Target, a DUF4440 domain-containing protein from Actinomycetes: MTHRPALDDPAARTTAQRVAAEFAAELQRAGEAGDADLYDHSFAADVLWGSPFGATVVGYDQLNPIHHRLMTGQVAPPSTFEVVAATTPAPGVVVAQIRRQADDPGGFSETAMYVLVERDGRWWLAAAQNTPFQPEKSPLRRTA

Starting minibinder: MTAREYAEKVAKEIKKIPDVKEAFKYVFQAYEDYIREHGPDMSPDEKREVSDIFYDTFFNKAIE

Predicted structure:
Amino acid sequence: MTHRPALDDPAARTTAQRVAAEFAAELQRAGEAGDADLYDHSFAADVLWGSPFGATVVGYDQLNPIHHRLMTGQVAPPSTFEVVAATTPAPGVVVAQIRRQADDPGGFSETAMYVLVERDGRWWLAAAQNTPFQPEKSPLRRTA
Amino acid sequence: MTAREYAEKVAKEIKKIPDVKEAFKYVFQAYEDYIREHGPDMSPDEKREVSDIFYDTFFNKAIE
């Protein structure tokens, strides 16, 4: 059988949780303010971003105007951000699953994976993949 | 008419609306109308599926 290493660093778990929580809080404050520049504040210049519906956007310069359009249109419903999981698969790397749950039970909600990379004491978003949150379709949330 | 069929019709109509704010207002109105007409008969999970379908339309317009 193939031996599979555990990549997560137990000594860095507190840091991973803090980094993910601070990032989620920043997203939440920015969403509440309708402020796309604040929302993208930590995004790397070459960020790789996946929309909830399968589009790929590469780079802050392409992504930030999209977030401005969405924020101006007030497309996202009022929401709460929650860190679902955070790991450190390599030094200076945090991978986090963060849920944005609409306050309205029927409102558009998503879980997203974020990859954050540390450079010179600052954490930058390198990649994000957004996924619509539908409990009915999730294996972990669907029970017989 | 299904939510997907209706959203496709809405997506077609908003191609005629170059202003993104006007297009979003059109999509919001269509979504509200659909929920008003069909919402009383839907479960919370069904409402979430409908919201996903209409939000696909918002994102497609925003990314244009």
């Amino acid at each position: 059988m193939t031996h599979r290493p555990a990549l997560d660093d137990p000594a860095a778990r507190t840091t991973a949780q803090r980094v993910a929580a601070e990032f989620a809080a920043e997203l939440q404050r920015a969403g509440e303010a309708g402020d796309a520049d604040l929302y993208d504040h930590s995004f790397a210049a070459d960020v790789l971003w996946g929309s909830p519906f399968g589009a790929t956007v590469v780079g802050y310069d392409q992504l930030n105007p999209i977030h401005h359009r969405l924020m101006t249109g007030q497309v996202a419903p009022p929401s709460t951000f929650e860190v679902v999981a955070a790991t450190t698969p390599a030094p200076g790397v945090v991978v986090a699953q963060i849920r944005r749950q609409a306050d309205d039970p029927g409102g558009f909600s998503e879980t997203a994976m974020y990859v954050l990379v540390e450079r010179d004491g600052r954490w930058w978003l390198a990649a994000a993949q957004n996924t619509p949150f539908q409990p009915e379709k999730s294996p972990l949330r669907r029970t017989a | 008419m299904t939510a997907r069929e209706y959203a496709e019709k809405v997506a077609k109509e908003i191609k005629k609306i170059p202003d993104v704010k006007e297009a979003f207002k059109y999509v919001f109105q269509a979504y509200e109308d659909y929920i008003r007409e069909h919402g009383p008969d839907m479960s919370p999970d069904e409402k979430r599926e409908v919201s996903d379908i209409f939000y696909d339309t918002f994102f497609n317009k925003a990314i244009e």

All structures and outcomes here are unverified predictions from a structural model, not measurements.

## Mutant 1

Problem: The starting design is the first baseline. Its Phe24 rests on target Leu70, Gly73 and Val75, and its Asp45 on the like-charged Glu136. How would it fare with phenylalanine 24 to glycine and aspartate 45 to glutamate?

Solution: Likely far worse, so the baseline stands. The mutant cannot be placed reliably on the target. This particular design may depend on the ring's hydrophobic contacts, though neither replacement is tested alone.

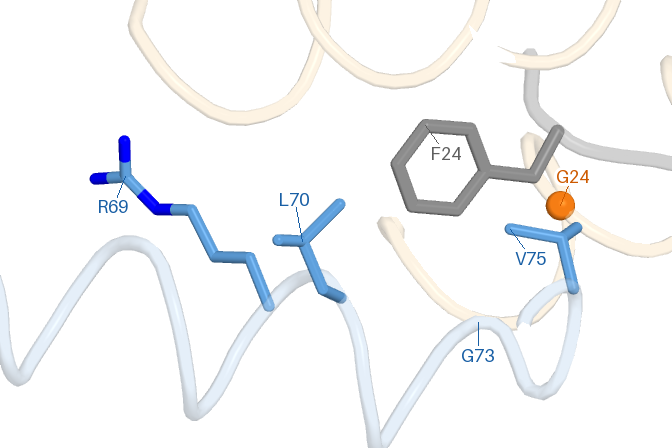
Phenylalanine 24 to glycine, with the old side chain gray, the new residue orange, and target Arg69, Leu70, Gly73 and Val75 blue. These views use one predicted model apiece and draw its polar contacts as dashes; the text counts only contacts that most of the models share.

## Mutant 2

Problem: Binder Phe28 touches target Val75, and binder Asp45 target Glu136. Is phenylalanine 28 to arginine, with aspartate 45 to glutamate, deleterious to binding?

Solution: No, it is predicted to be advantageous, and both replacements enter the baseline. Arg28 hydrogen-bonds to the target backbone at Gln74 and Val75, which may suit an exposed loop, while Glu45 stays against Glu136. Binder Phe24 also gains target Arg69, and binder Glu49 forms a salt bridge with target Lys137. Neither replacement can take sole credit.

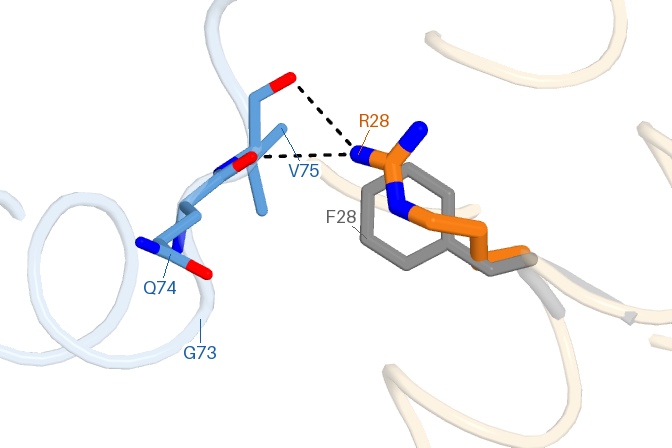
Phenylalanine 28 to arginine, beside target Gly73, Gln74 and Val75.

## Mutant 3

Problem: Binder Pro44 has no lasting contact with the target. How does proline 44 to leucine look for binding?

Solution: Promising: predicted binding improves, and Leu44 joins the baseline. It reaches target Pro105, probably burying some of that loop's nonpolar surface.

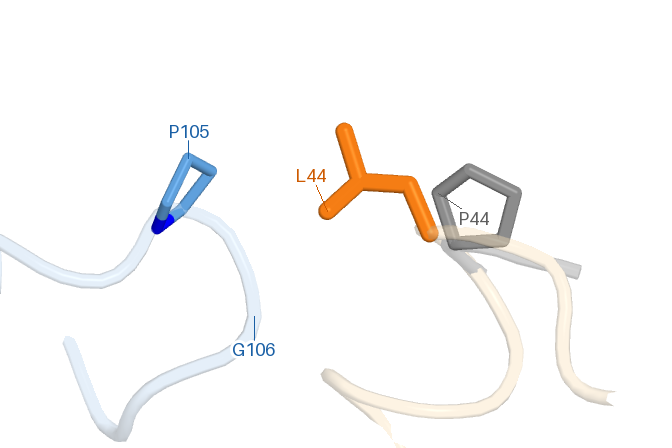
Proline 44 to leucine, beside target Pro105 and Gly106.

## Mutant 4

Problem: Binder Leu44 and Asp56 lie against target Pro105 and Phe53, respectively. Would leucine 44 to lysine with aspartate 56 to tyrosine be worth keeping?

Solution: No, modelled binding declines sharply. Tyr56 still meets Phe53, but Lys44 lets go of Pro105, and binder Glu45, Arg48 and Glu49 lose contacts with target Glu136 or Lys137. Losing the leucine may loosen this end of the helix, although the tyrosine could contribute.

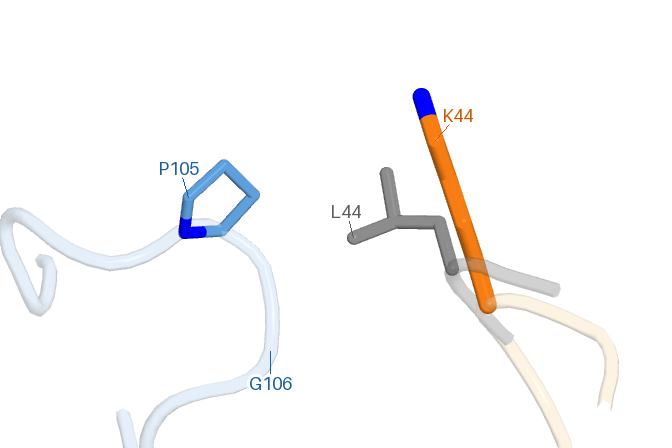
Leucine 44 to lysine, near target Pro105 and Gly106.

## Mutant 5

Problem: Binder Phe24 covers target Arg69, Leu70, Gly73 and Val75, and binder Asp52 hydrogen-bonds to target Gln134. Does a mutant with phenylalanine 24 to glycine and aspartate 52 to lysine retain less affinity than the baseline?

Solution: No, it is predicted to hold more and becomes the baseline. Gly24 only grazes the target, but Lys52 lies along target Phe53, Phe108 and Pro132, and binder Val20 and Val27 gain target Thr72 and Val75. Some polar contacts go, including Glu49's salt bridge. Lysine's long hydrocarbon stem and the repacking may offset the missing ring. The contrast with mutant 1 suggests that glycine's effect depends on its surroundings.

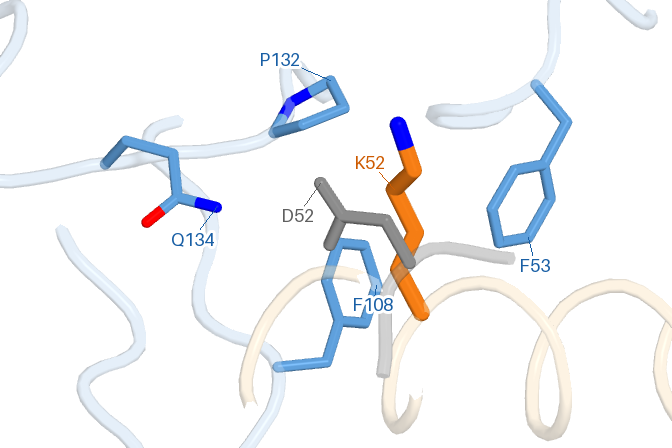
Aspartate 52 to lysine, among target Phe53, Phe108, Pro132 and Gln134.

## Mutant 6

Problem: Binder Glu49 brushes target Gln134, while binder Phe59 nestles among target Trp49, Ser51, Phe53 and Leu70. Do glutamate 49 to arginine and phenylalanine 59 to proline leave the target bound more firmly?

Solution: No, far less firmly by prediction, and no dependable bound arrangement emerges. Proline removes a well-packed ring and probably distorts the helix, though the arginine's share is unknown.

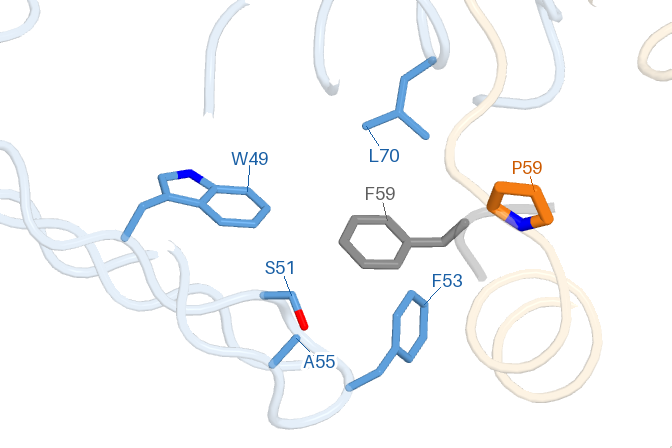
Phenylalanine 59 to proline, overlaid on the baseline's pose near target Trp49, Ser51, Phe53 and Leu70.

## Mutant 7

Problem: The binder's terminal Glu64 skims target Arg69. Were it to carry glutamate 64 to tyrosine, how would the binder fare?

Solution: Likely worse than the baseline. Tyr64 finds no stable partner, and binder Glu45 and Arg48 lose contacts with target Gln134. A weak attraction to Arg69 may be lost, but the contacts offer no clear explanation.

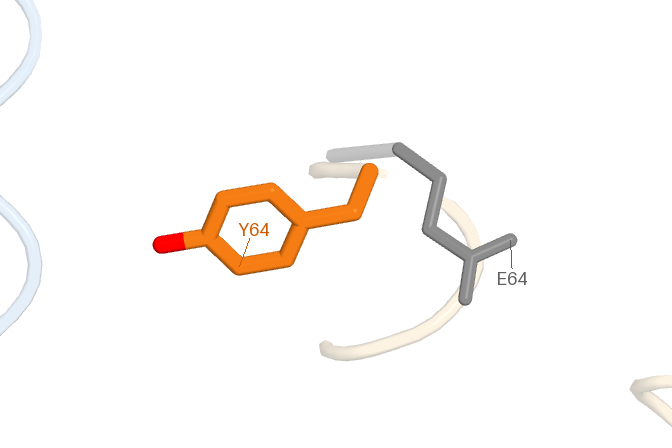
Glutamate 64 to tyrosine, with no target residue near enough to show.

## Mutant 8

Problem: Binder Glu45 makes a backbone hydrogen bond to target Gln134, sits against Glu136 and forms a salt bridge with Lys137. Is glutamate 45 to leucine deleterious to binding?

Solution: No, it is predicted to be neutral, and the baseline stays. Leu45 keeps the backbone bond and leans on Gln134. Relief from Glu136's repulsion may balance the lost salt bridge.

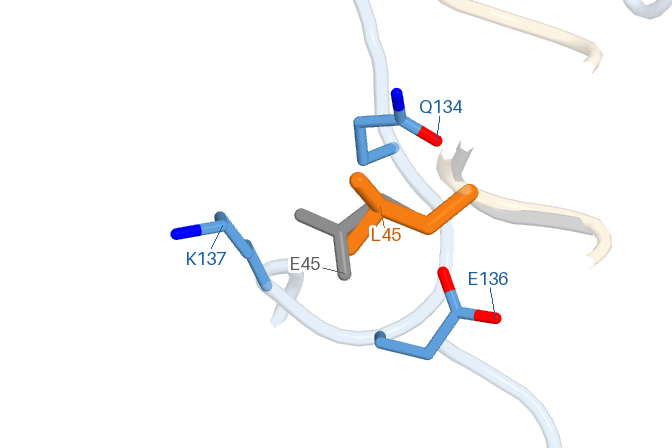
Glutamate 45 to leucine, beside target Gln134, Glu136 and Lys137.

## Mutant 9

Problem: Binder Gly24 makes only glancing contact with target Gly73 and Val75. How does glycine 24 to lysine look for binding?

Solution: Poor: predicted binding deteriorates greatly, leaving the binder's placement uncertain. Since phenylalanine fits here in earlier baselines, size alone may not be the trouble. A charge beside nonpolar target Leu70 and Val75 is plausibly costly.

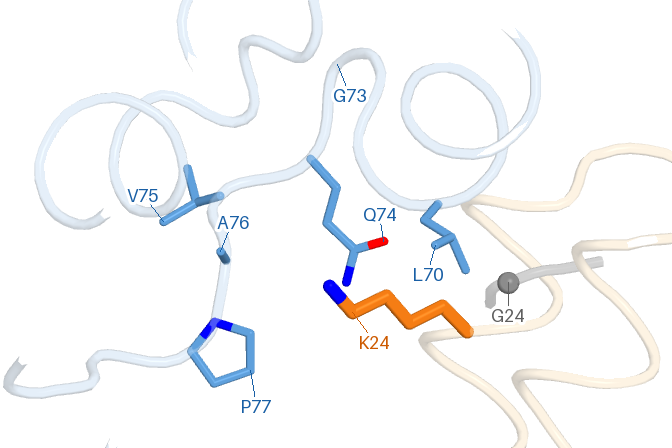
Glycine 24 to lysine, near target Leu70 and Gly73 through Pro77.

## Mutant 10

Problem: Binder Glu45 contacts target Gln134, Glu136 and Lys137, and binder Asp56 meets target Phe53. Would glutamate 45 to tryptophan with aspartate 56 to leucine be worth keeping?

Solution: Not especially; computed binding barely changes, and neither is kept. Trp45 retains the backbone bond and spreads over target Gln134, Ser138, Pro139 and Leu140, while Leu56 stays on Phe53. The added packing may merely repay the lost salt bridge.

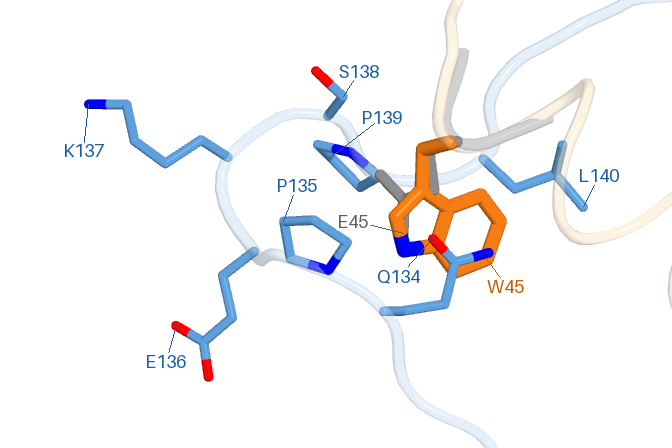
Glutamate 45 to tryptophan, along target Gln134 through Leu140.

## Mutant 11

Problem: Binder Leu44 touches target Pro105, and binder Ala62 tucks against target Arg69 and Leu70. With leucine 44 to tryptophan and alanine 62 to glutamine, does the binder retain less affinity?

Solution: Yes, it is expected to retain less. Both positions keep their partners and Trp44 adds target Gly106, which binder Lys47 loses. Extra bulk at either site may disturb the fit, but the contacts do not settle the cause.

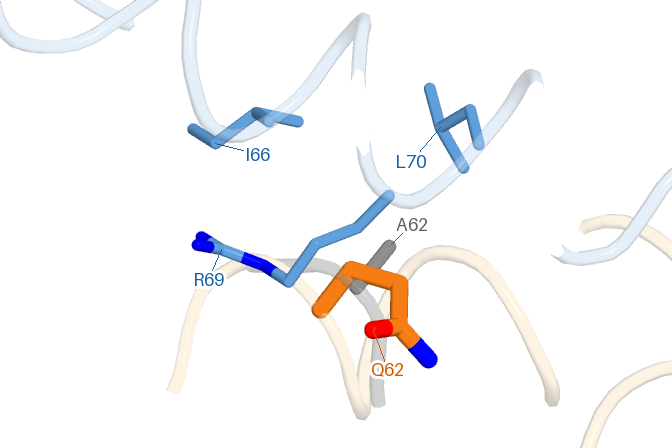
Alanine 62 to glutamine, beside target Ile66, Arg69 and Leu70.

## Mutant 12

Problem: Binder Val27 rests on target Val75, and binder Glu64 just reaches target Arg69. Do valine 27 to phenylalanine and glutamate 64 to arginine leave the target bound more firmly?

Solution: No, much less firmly in the model. Phe27 still meets Val75, Arg64 grazes target Ala55, and hydrogen bonds rearrange along the binder's third helix. The ring may crowd Val75, or the reversed charge may be unwelcome near Arg69; the pair cannot distinguish these.

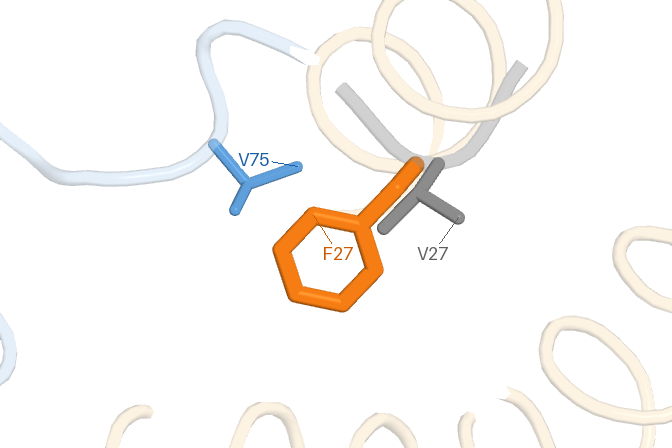
Valine 27 to phenylalanine, beside target Val75.

## Mutant 13

Problem: Binder Lys52 lies on target Phe53, Phe108 and Pro132, and binder Phe58 on target Leu70, Gly73 and Val75. How would lysine 52 to glycine with phenylalanine 58 to tryptophan fare?

Solution: Likely worse than the baseline. Trp58 keeps its neighbours and adds a hydrogen bond to Leu70's backbone, but Gly52 hardly reaches the target's rings. Lost packing and a more flexible helix may outweigh that bond, though the replacements are not separated.

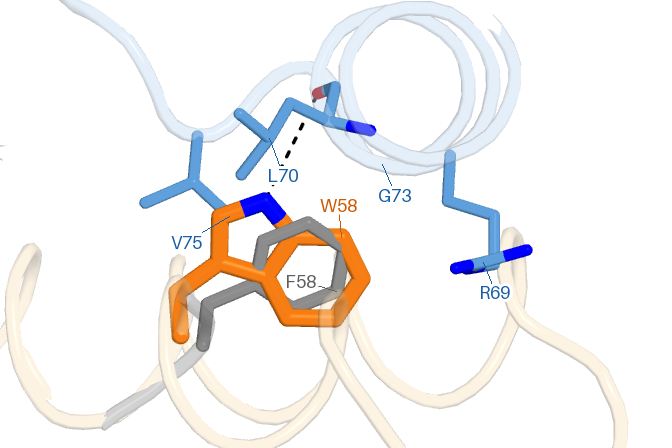
Phenylalanine 58 to tryptophan, beside target Arg69, Leu70, Gly73 and Val75.

## Mutant 14

Problem: Binder Arg48 spans two target loops, hydrogen-bonding to Pro105, Gly106 and Gln134, touching Pro135 and pairing with Glu136. Binder Asp56 meets target Phe53. Is arginine 48 to methionine, with aspartate 56 to histidine, deleterious?

Solution: No, its predicted effect is neutral, and the baseline is unchanged. Met48 keeps the backbone bond with Gly106 and packing against Gly106 and Pro135, while His56 stays on Phe53. Reach may matter more than charge at position 48.

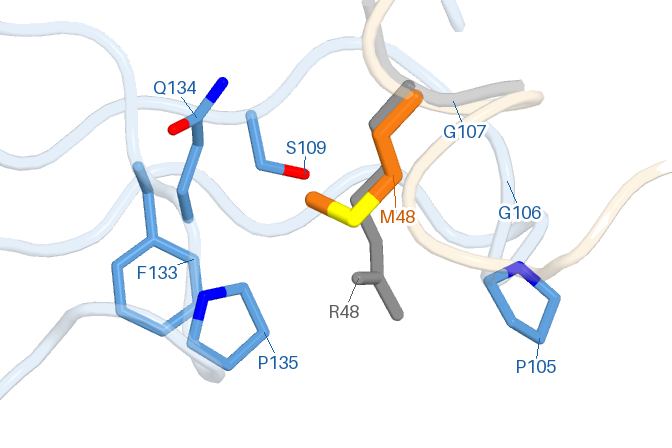
Arginine 48 to methionine, among target Pro105, Gly106, Gln134 and Pro135.

## Mutant 15

Problem: Binder Lys52 contacts target Phe53, Phe108 and Pro132. Binder Ala62 touches target Leu70 and Arg69, with a backbone hydrogen bond to the latter. How do lysine 52 to phenylalanine and alanine 62 to aspartate look for binding?

Solution: Poor: modelled binding deteriorates severely. Phe52 adds target Pro52 and Asp62 forms a salt bridge with Arg69, but alanine's packing and backbone bond disappear, and binder Ile63 leaves target Ile66. The salt bridge probably cannot replace that close fit, though Phe52 may share the blame.

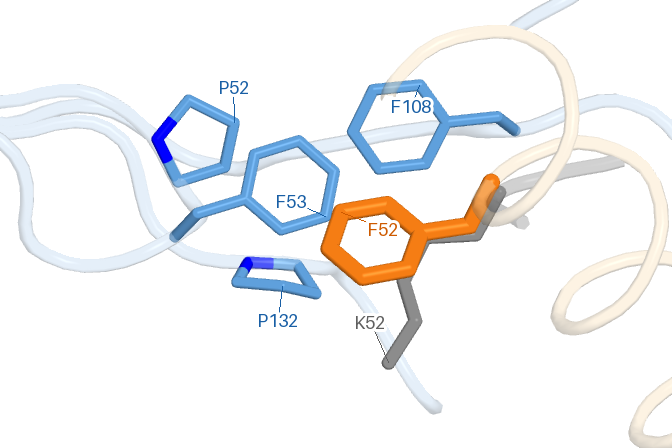
Lysine 52 to phenylalanine, among target Pro52, Phe53, Phe108 and Pro132.

## Mutant 16

Problem: Binder Phe54 brushes target Val75, and binder Ala62 sits against target Arg69 and Leu70. Would phenylalanine 54 to tryptophan with alanine 62 to isoleucine be worth keeping?

Solution: No, predicted binding declines. Trp54 has no consistent target contact, while Ile62 keeps alanine's partners and adds target Ile66. Binder Glu45 and Arg48 lose contacts with target Gln134, so either larger residue may nudge the helix.

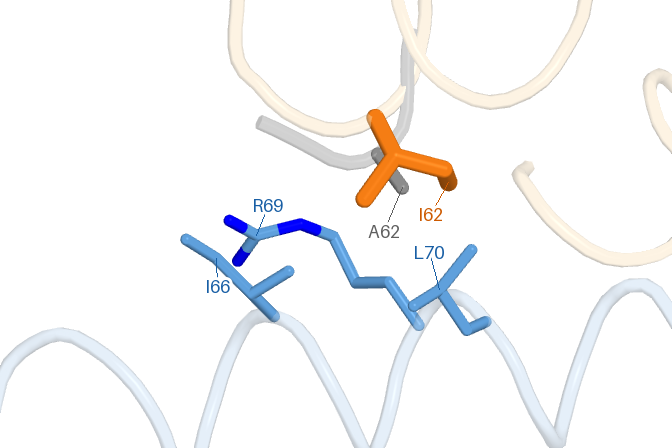
Alanine 62 to isoleucine, beside target Ile66, Arg69 and Leu70.

## Mutant 17

Problem: Binder Ser51 touches target Gly107 and Phe108, hydrogen-bonding to the latter's backbone, and binder Lys52 covers target Phe53, Phe108 and Pro132. Does a mutant with serine 51 to alanine and lysine 52 to phenylalanine retain less affinity?

Solution: Yes, its computed affinity is lower, despite a new salt bridge from binder Glu46 to target Arg142. Both positions keep their packing, but Ala51 lacks the hydroxyl's hydrogen bond. That loss, or a poorer fit of the rigid Phe52, could be responsible.

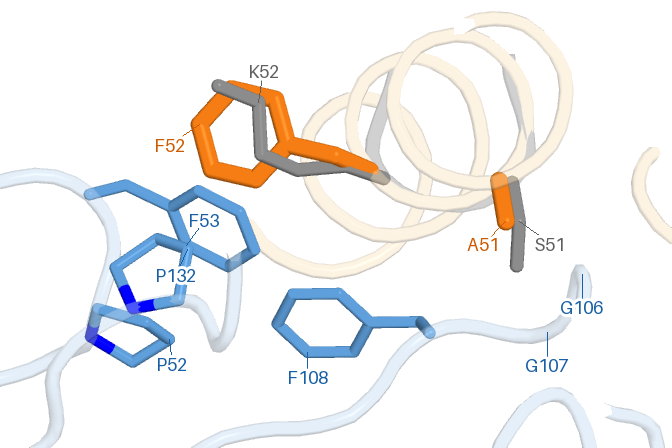
Serine 51 to alanine and lysine 52 to phenylalanine, near target Phe53, Gly107, Phe108 and Pro132.

## Mutant 18

Problem: Binder Asp56 lies against target Phe53. Does aspartate 56 to methionine leave the target bound more firmly?

Solution: No, about as firmly by prediction, so Asp56 stays. Met56 touches the same ring and nothing new, suggesting that hydrophobicity earns little here.

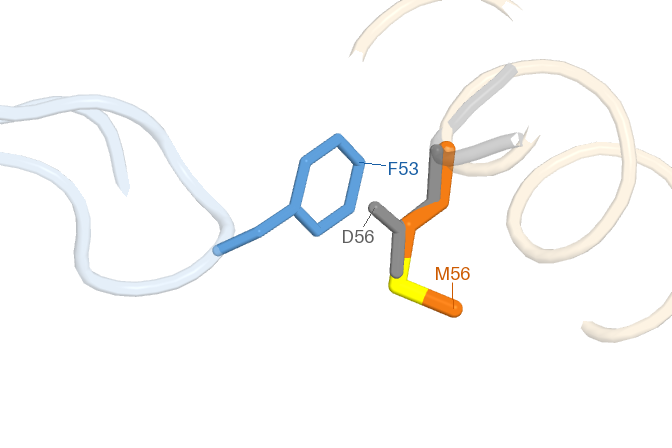
Aspartate 56 to methionine, beside target Phe53.

## What the predictions favor

The best design is mutant 5, predicted to bind far better than the start. It carries phenylalanine 24 to glycine, phenylalanine 28 to arginine, proline 44 to leucine, aspartate 45 to glutamate and aspartate 52 to lysine.

Final sequence: MTAREYAEKVAKEIKKIPDVKEAGKYVRQAYEDYIREHGPDMSLEEKREVSKIFYDTFFNKAIE

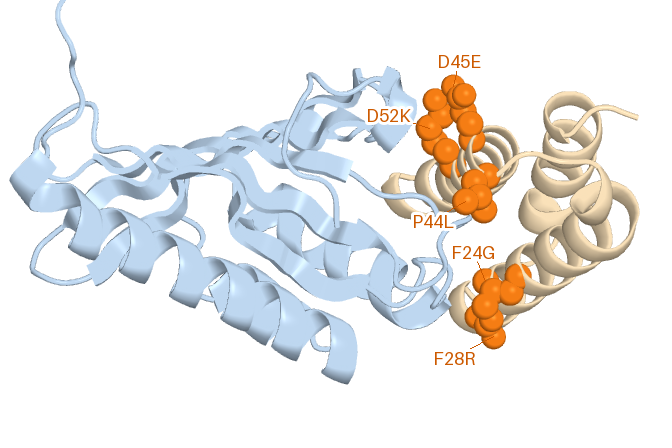
The final complex, with the target pale blue, the binder pale orange and side chains differing from the start as orange spheres.

The predictions favor an interface carried mainly by the binder's third helix, whose aromatic Tyr55, Phe58 and Phe59 cover target Trp49, Phe53, Leu70, Val75 and Phe108. Around them, they favor leucine at 44 against target Pro105, a long side chain at 48, a hydrogen-bonding serine at 51, flexible lysine at 52 and small alanine at 62. On the second helix, the favored design has valines at 20 and 27 for packing and Arg28 bonding to the target backbone. Binder positions 45 and 56 accept several side chains without gain.

The predictions disfavor lysine at binder position 24 and tyrosine at 64. Paired replacements also caution, less certainly, against proline at 59, lysine at 44, glycine or phenylalanine at 52, phenylalanine at 27, arginine at 64 and larger or charged residues at 62.